Client: One lysine stands out at this site: in the starting design, two aromatic side chains and an aspartate all converge on it. What are we working with?

Consultant: The target is a bacterial dinitrogenase iron-molybdenum cofactor protein, possibly a single domain of it. The binder is a nanobody, numbered sequentially along its chain.

Client: The target's sequence is: MKVAFAIEAGDGLNAQVCPNFGRAPRFLIVDSKDNSTEVLENKAAQEAHGAGTGAAAMISKHGVQAIVAGRFGPKAFDALSAAEIAMYEAPADQTVKTVLVQIQAGTLKKL

And the nanobody we start from is: EVQLVESGGGLVQAGGSLRLSCVASGINANLEFMAWYRQPPGNERDWVATISGGKRIYADSVKGRFTVSRDNAKNTLYLQMNSLEPEDTATYYCWDFDNPIWGQGTLVTVSS

The predicted pose of the binder on its target:
Amino acid sequence: MKVAFAIEAGDGLNAQVCPNFGRAPRFLIVDSKDNSTEVLENKAAQEAHGAGTGAAAMISKHGVQAIVAGRFGPKAFDALSAAEIAMYEAPADQTVKTVLVQIQAGTLKKL
Amino acid sequence: EVQLVESGGGLVQAGGSLRLSCVASGINANLEFMAWYRQPPGNERDWVATISGGKRIYADSVKGRFTVSRDNAKNTLYLQMNSLEPEDTATYYCWDFDNPIWGQGTLVTVSS
């Protein structure tokens, strides 16, 4: 399963979760099978309008089944739902590796 | 650089027990955030168990049968496997979340 994380600055599994999905500077895509990672620059983050829907479209192209962020705006929520991408909220001060453990444990809130 | 070496695999009859070891070595090696994964023959790697601080969590398929533990003095992570089933046949790998690296794996074969 591929899970994308909206992230702030930082490297790999130590990166911090970004509070806002659509305005995150980057996404970290983690393949849960081998813990491999791919960084995706969020070109939509600087758009005046539609950052959330632009980010959702970009994530959809990378075969992602789930996305983690601090929160999702309503347009992003609608776009991700339409793409059948599961959404998880995590506190922004948590790292990717900590959230991965919560996903393994089934304790992370799914929207 | 951290290195992980798994051992303790082998052939065991269904219902039997086996203990796997994962020795961590290298500068800054520690066992605070570790996991076991397994790869059944011809299949993808699956999560088995994670140990993080004092918390231990397990995949549903192994809960109650497997126990993850560590011995920090020996830099060794353990997986105690009880009540083994043929479906537990796999190459078992340890994983270090703090130093993202895989070991080479150790093969466990459970015969019926």

Consultant: All structures and binding outcomes discussed here are computed, not measured. The lysine is the target's K97. The binder's F33 (CDR1) and F97 (CDR3) pack against it, and D98 (CDR3) forms a salt bridge with it. That design is the first baseline.

Client: Should D98L + P100G, both in CDR3, go into the affinity-maturation round?

Consultant: No; predicted binding is far worse, so the baseline stays. D98 holds the salt bridge to K97, while P100 only grazes the target's L13. The model settles on no reliable placement for the candidate. Leucine has no charge to offer K97, which may be part of the problem.

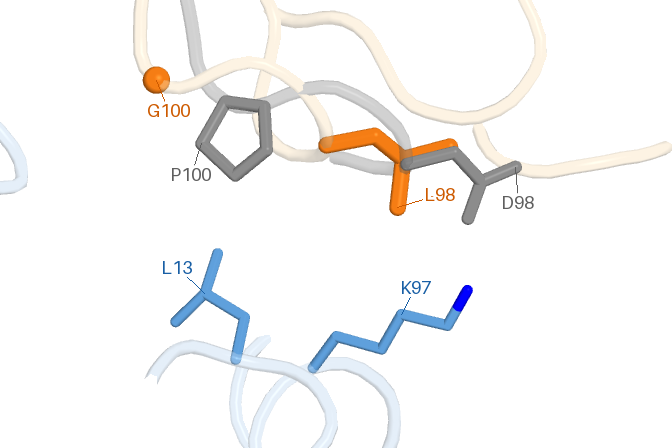
D98L + P100G near the target's L13 and K97, with old side chains gray, new ones orange and target residues blue. Dashes in these pictures mark polar contacts in a single prediction; the description keeps to bonds found in a majority of the models.

Client: Predict the consequence of F33L + F97L for target engagement.

Consultant: Probably much weaker engagement, so the baseline is kept. F33 packs on K97, T98 and V101, and F97 on K97. The candidate has no dependable modelled pose. Both mutations remove an aromatic ring beside the lysine, a plausible cause, but the two aren't separated.

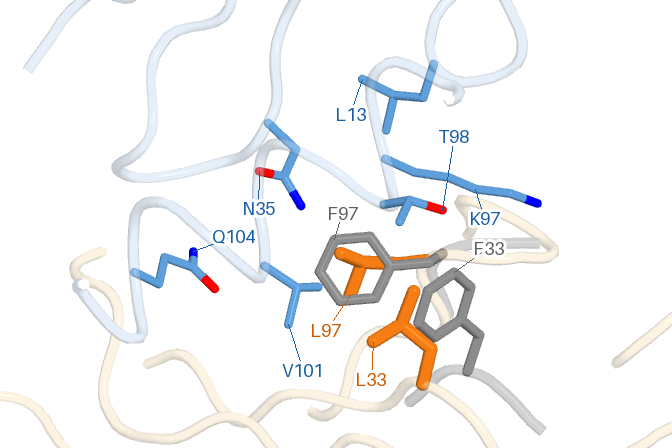
F33L + F97L beside the target's K97, T98 and V101.

Client: Is F97V + D98E a gain-of-affinity pair?

Consultant: No, predicted affinity drops sharply, and the baseline stands. F97 packs on K97 and D98 pairs with its charge; the candidate's own contacts can't be read with confidence. Glutamate keeps the negative charge, so the smaller, non-aromatic valine is the likelier weak point.

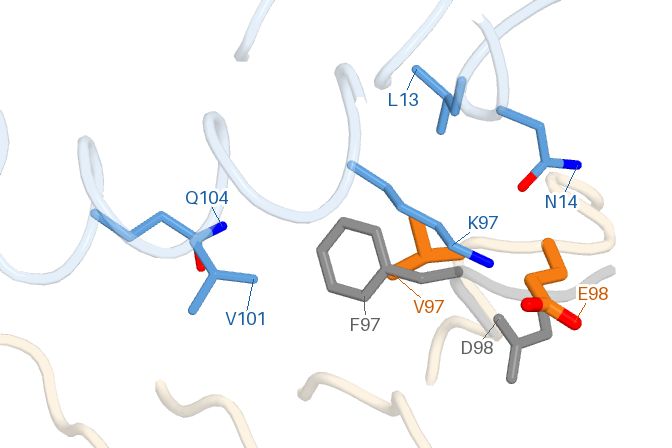
F97V + D98E laid onto the baseline's pose, near the target's L13, N14 and K97.

Client: True or false: F33M + P100I strengthens binding to the target.

Consultant: True, by a large predicted margin, and the candidate becomes the baseline. M33 keeps K97 and V101 but gives up T98. I100 now packs on L13, which proline hardly met, and the binder's W95 reaches L13 too. Isoleucine's greasy side chain suits a leucine neighbor, though the mutations' shares are unknown.

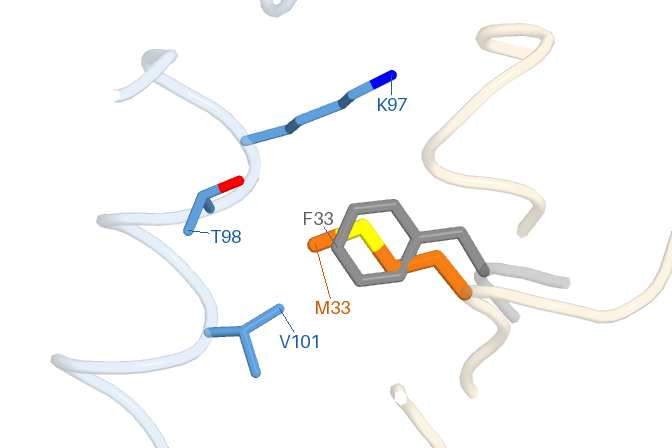
F33M beside the target's K97, T98 and V101.

Client: Quick sanity check on I57Y in CDR2 with I100E in CDR3: gain, loss or wash?

Consultant: Gain, as predicted, and both mutations join the baseline. Y57 packs on V101 and A105, where I57 touched Q104 and A105. E100 still packs on L13, adds G12, and its side chain hydrogen-bonds to L13's backbone, something isoleucine cannot do. D98's backbone also bonds to N14, while T50 loses its hydrogen bond to Q104. Credit remains shared.

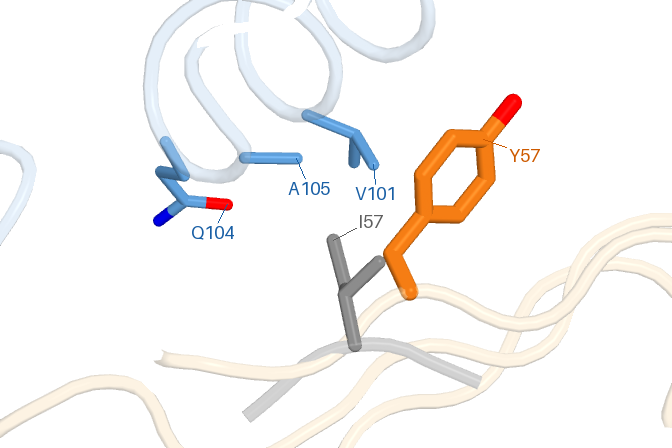
I57Y beside the target's V101, Q104 and A105.

Client: Does the F97L + E100L variant hold on to the target more tightly?

Consultant: Seemingly not; its predicted grip loosens badly, and the baseline stays. F97 packs on L13, K97 and V101, but L97 keeps only K97. L100 still touches L13 but loses G12 and the hydrogen bond, which a hydrocarbon side chain can't make. W95's contact with L13 and D98's bond to N14 vanish too.

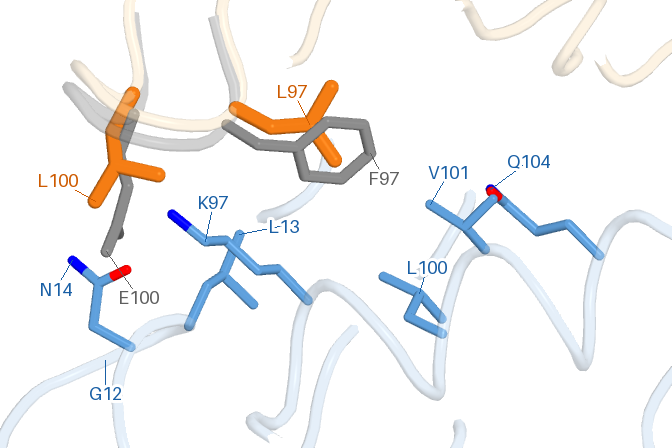
F97L + E100L near the target's G12, L13 and K97.

Client: Should F97Y + D98E go into the round?

Consultant: Optional; predicted binding is about the same, so the baseline isn't replaced. Y97 keeps K97 and V101 but drops L13. E98 preserves both the salt bridge to K97 and the backbone hydrogen bond to N14. The likely reason is that ring and charge both survive.

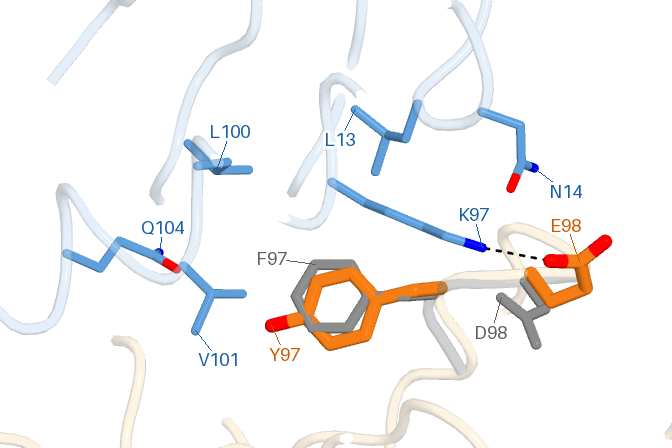
F97Y + D98E near the target's L13, N14 and K97.

Client: What consequence would you predict for M33Y + D98N?

Consultant: Probably weaker engagement; the baseline stays. Y33 packs on K97 and V101, just as M33 does. N98 hydrogen-bonds to K97 but, being neutral, can't form D98's salt bridge, and the backbone bond to N14 is gone. The lost charge is a reasonable suspect, though M33Y isn't cleared.

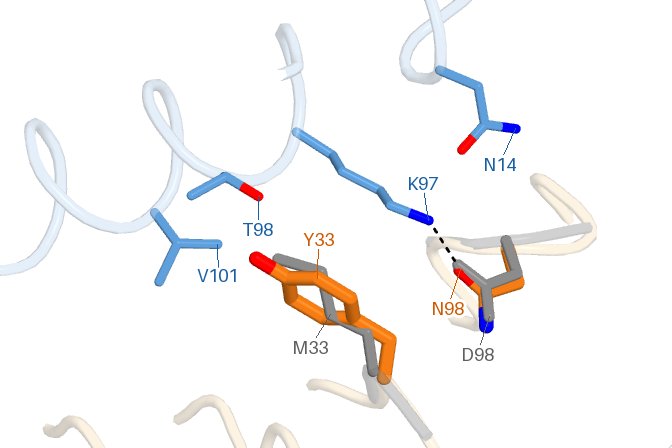
M33Y + D98N near the target's N14, K97 and V101.

Client: Is T50S + F97Q, one mutation in CDR2 and one in CDR3, a gain-of-affinity change?

Consultant: No, it greatly reduces predicted affinity, and the baseline stays. S50 only skims V101, where T50 packs. Q97 keeps L13 and K97 and adds a hydrogen bond to K97's backbone, but loses V101. The whole pose shifts, costing M33 its V101 contact and W95 its L13 contact. Glutamine's polar chain probably replaces an aromatic ring poorly.

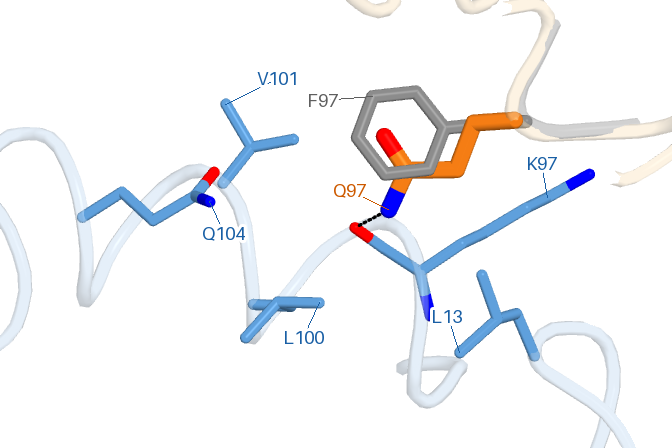
F97Q near the target's L13, K97 and V101.

Client: True or false: T50W + E100Y strengthens binding.

Consultant: False; predicted binding gets much weaker, and the baseline holds. T50 packs on V101; E100 packs on G12 and L13 and hydrogen-bonds to L13's backbone. The candidate yields no trustworthy pose. Both new side chains are much bulkier, so crowding is possible, but the contacts don't settle it.

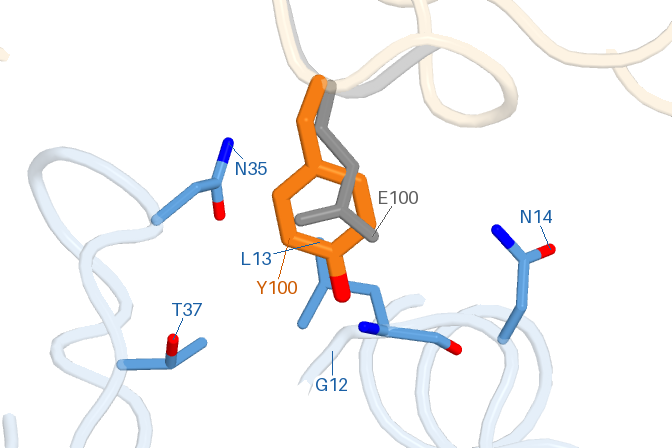
E100Y laid onto the baseline's pose, near the target's G12, L13 and N14.

Client: Sanity check on Y57R + F97G: gain, loss or wash?

Consultant: Loss, and a large one in the predictions; the baseline is unchanged. Y57 packs on V101 and A105, F97 on L13, K97 and V101. No clear placement emerges for the replacements. Glycine has no side chain to cover that surface, and arginine brings charge to a nonpolar patch; either could hurt.

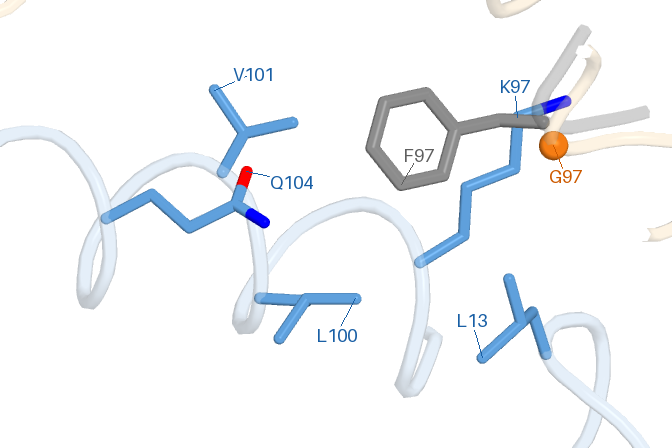
F97G near the target's L13, K97 and V101.

Client: Does F97M + D98F grip the target more tightly?

Consultant: Seemingly not; the predicted grip is far looser, and the baseline remains. F97 covers L13, K97 and V101, while D98 supplies the salt bridge to K97 and a backbone bond to N14. The model can't place the new pair confidently. It moves the aromatic ring one position along and removes the acid, a likely poor trade beside a lysine.

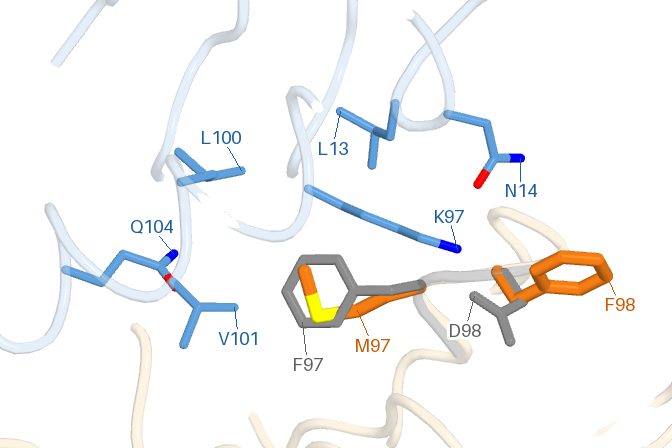
F97M + D98F near the target's L13, N14 and K97.

Client: Should Y57M + E100L go forward?

Consultant: No; it seems to undermine predicted binding, so the baseline stays. M57 still packs on V101 and A105, as Y57 does. L100 keeps L13 but loses G12 and the side-chain hydrogen bond, while W95 loses L13 and D98 its bond to N14. The missing polar group at 100 is the likelier cause.

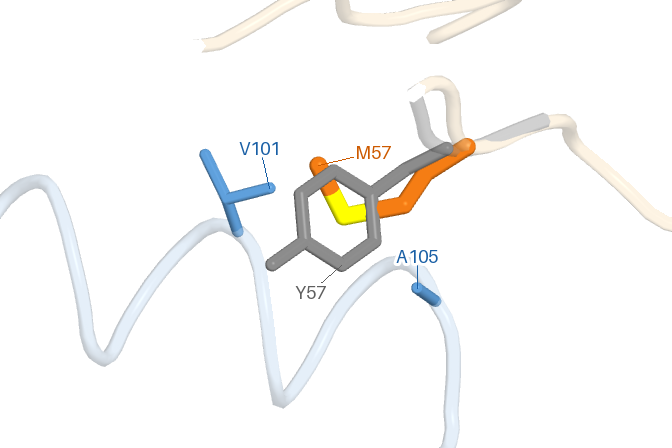
Y57M beside the target's V101 and A105.

Client: What would you predict for T50F + G54S, both in CDR2?

Consultant: Probably stronger engagement, and the candidate becomes the baseline. F50 packs on V101 and Q104, where T50 meets only V101. Neither G54 nor S54 touches the target steadily. Y57 gains T107 and D46 now packs on K33, though Y37 loses a hydrogen bond to Q104. Phenylalanine's larger nonpolar surface probably helps, but G54S isn't tested alone.

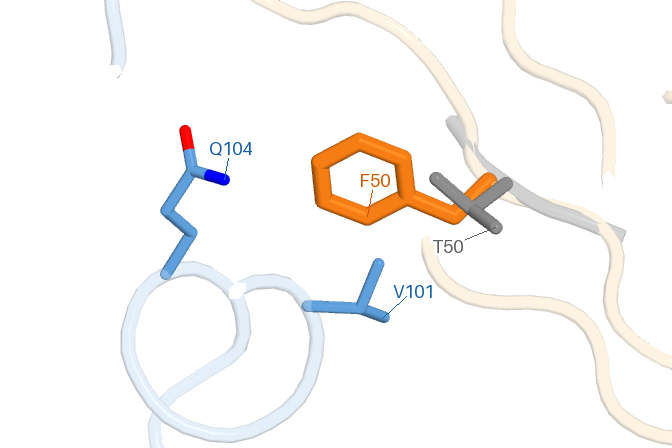
T50F beside the target's V101 and Q104.

Client: Is R56L + F97Y, in CDR2 and CDR3, a gain in affinity?

Consultant: No, predicted affinity falls, and the baseline stays. Position 56 has no steady target contact before or after. Y97 keeps K97 and V101 but loses L13, and D46 no longer packs on K33. Since F97Y with D98E came out even earlier, tyrosine alone may not explain this; the contacts leave the cause open.

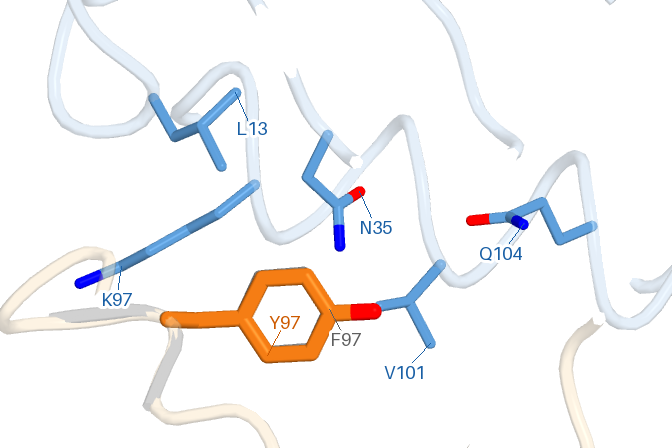
F97Y near the target's L13, K97 and V101.

Client: True or false: Y57R + E100G improves binding.

Consultant: False; predicted binding is far weaker, and the baseline stands. Y57 packs on V101, A105 and T107; E100 packs on G12 and L13 and bonds to L13's backbone. The candidate has no reliable pose. Glycine can't supply that side-chain bond, and arginine replaces an aromatic ring with a charged chain, so both are suspects.

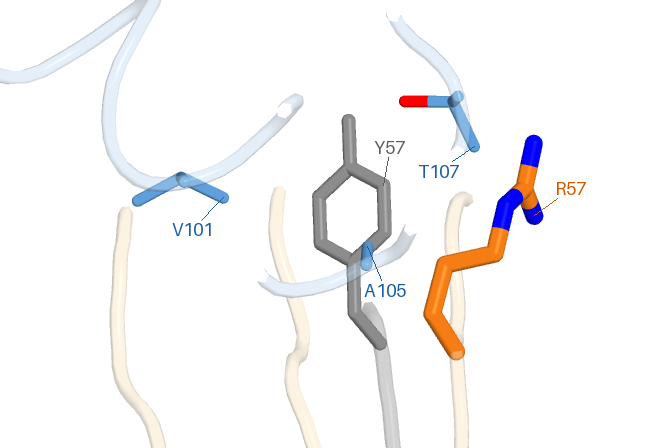
Y57R beside the target's V101, A105 and T107.

Client: And W95S + F97E in CDR3: gain, loss or wash?

Consultant: Loss, and a heavy one by prediction; the baseline is retained. W95 packs on L13 and N35, F97 on L13, K97 and V101. The replacements have no confident placement. Losing two aromatic side chains probably outweighs any attraction between the new acid and K97.

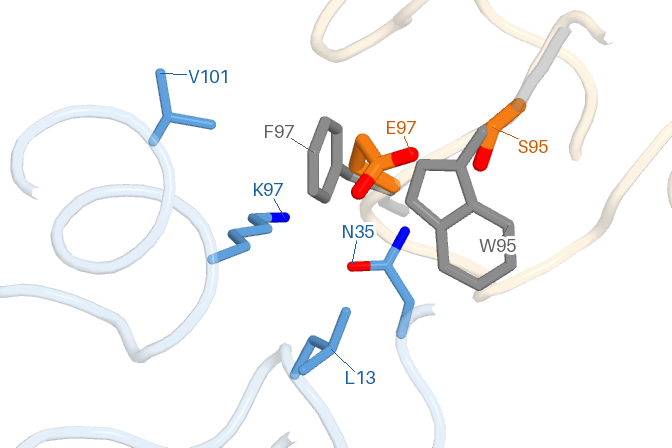
W95S + F97E laid onto the baseline's pose, near the target's L13, N35 and K97.

Client: So which design comes out best overall?

Consultant: The one carrying F33M, T50F, G54S, I57Y and P100E, predicted to bind far better than the start: EVQLVESGGGLVQAGGSLRLSCVASGINANLEMMAWYRQPPGNERDWVAFISGSKRYYADSVKGRFTVSRDNAKNTLYLQMNSLEPEDTATYYCWDFDNEIWGQGTLVTVSS

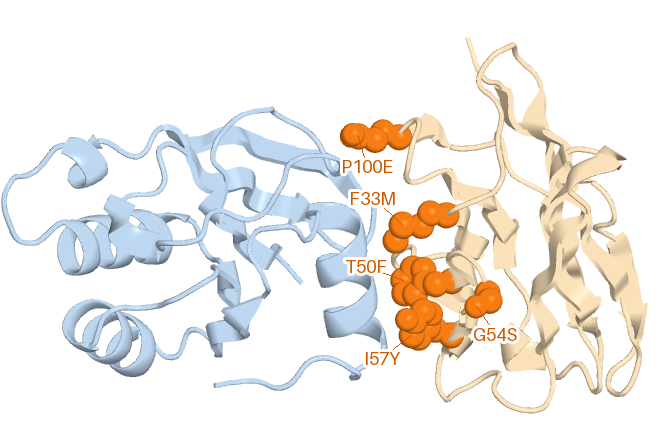
The whole final complex, with the target pale blue, the binder pale orange and the side chains that differ from the start shown as orange spheres.

Client: What does this target want from a binder?

Consultant: The predictions favor an aromatic side chain at 97, covering L13, K97 and V101. Phenylalanine is the safest choice; tyrosine is even in one pairing and worse in another. Leucine, valine, methionine, glutamine, glycine and glutamate all appear in much weaker candidates, though always with a partner mutation.

Position 98 wants an acid for K97. Aspartate serves, and glutamate keeps the same contacts; candidates with neutral replacements all fare worse. At 100, glutamate suits the L13 loop, packing and hydrogen-bonding at once. Isoleucine accompanies an earlier gain, but leucine, tyrosine and glycine accompany losses.

Around V101, the favored set is methionine at 33, phenylalanine at 50 and tyrosine at 57. Avoid arginine at 57, and be wary of serine or tryptophan at 50. Keep W95, whose only replacement comes in a failing pair. The framework contacts, Y37 to N35, D46 to K33, W47 to Q104 and A105, and W102 to D34, are never mutated, so their importance is inferred from the modelled interface alone.

Because every candidate pairs two mutations, these are leanings for each position, not isolated effects.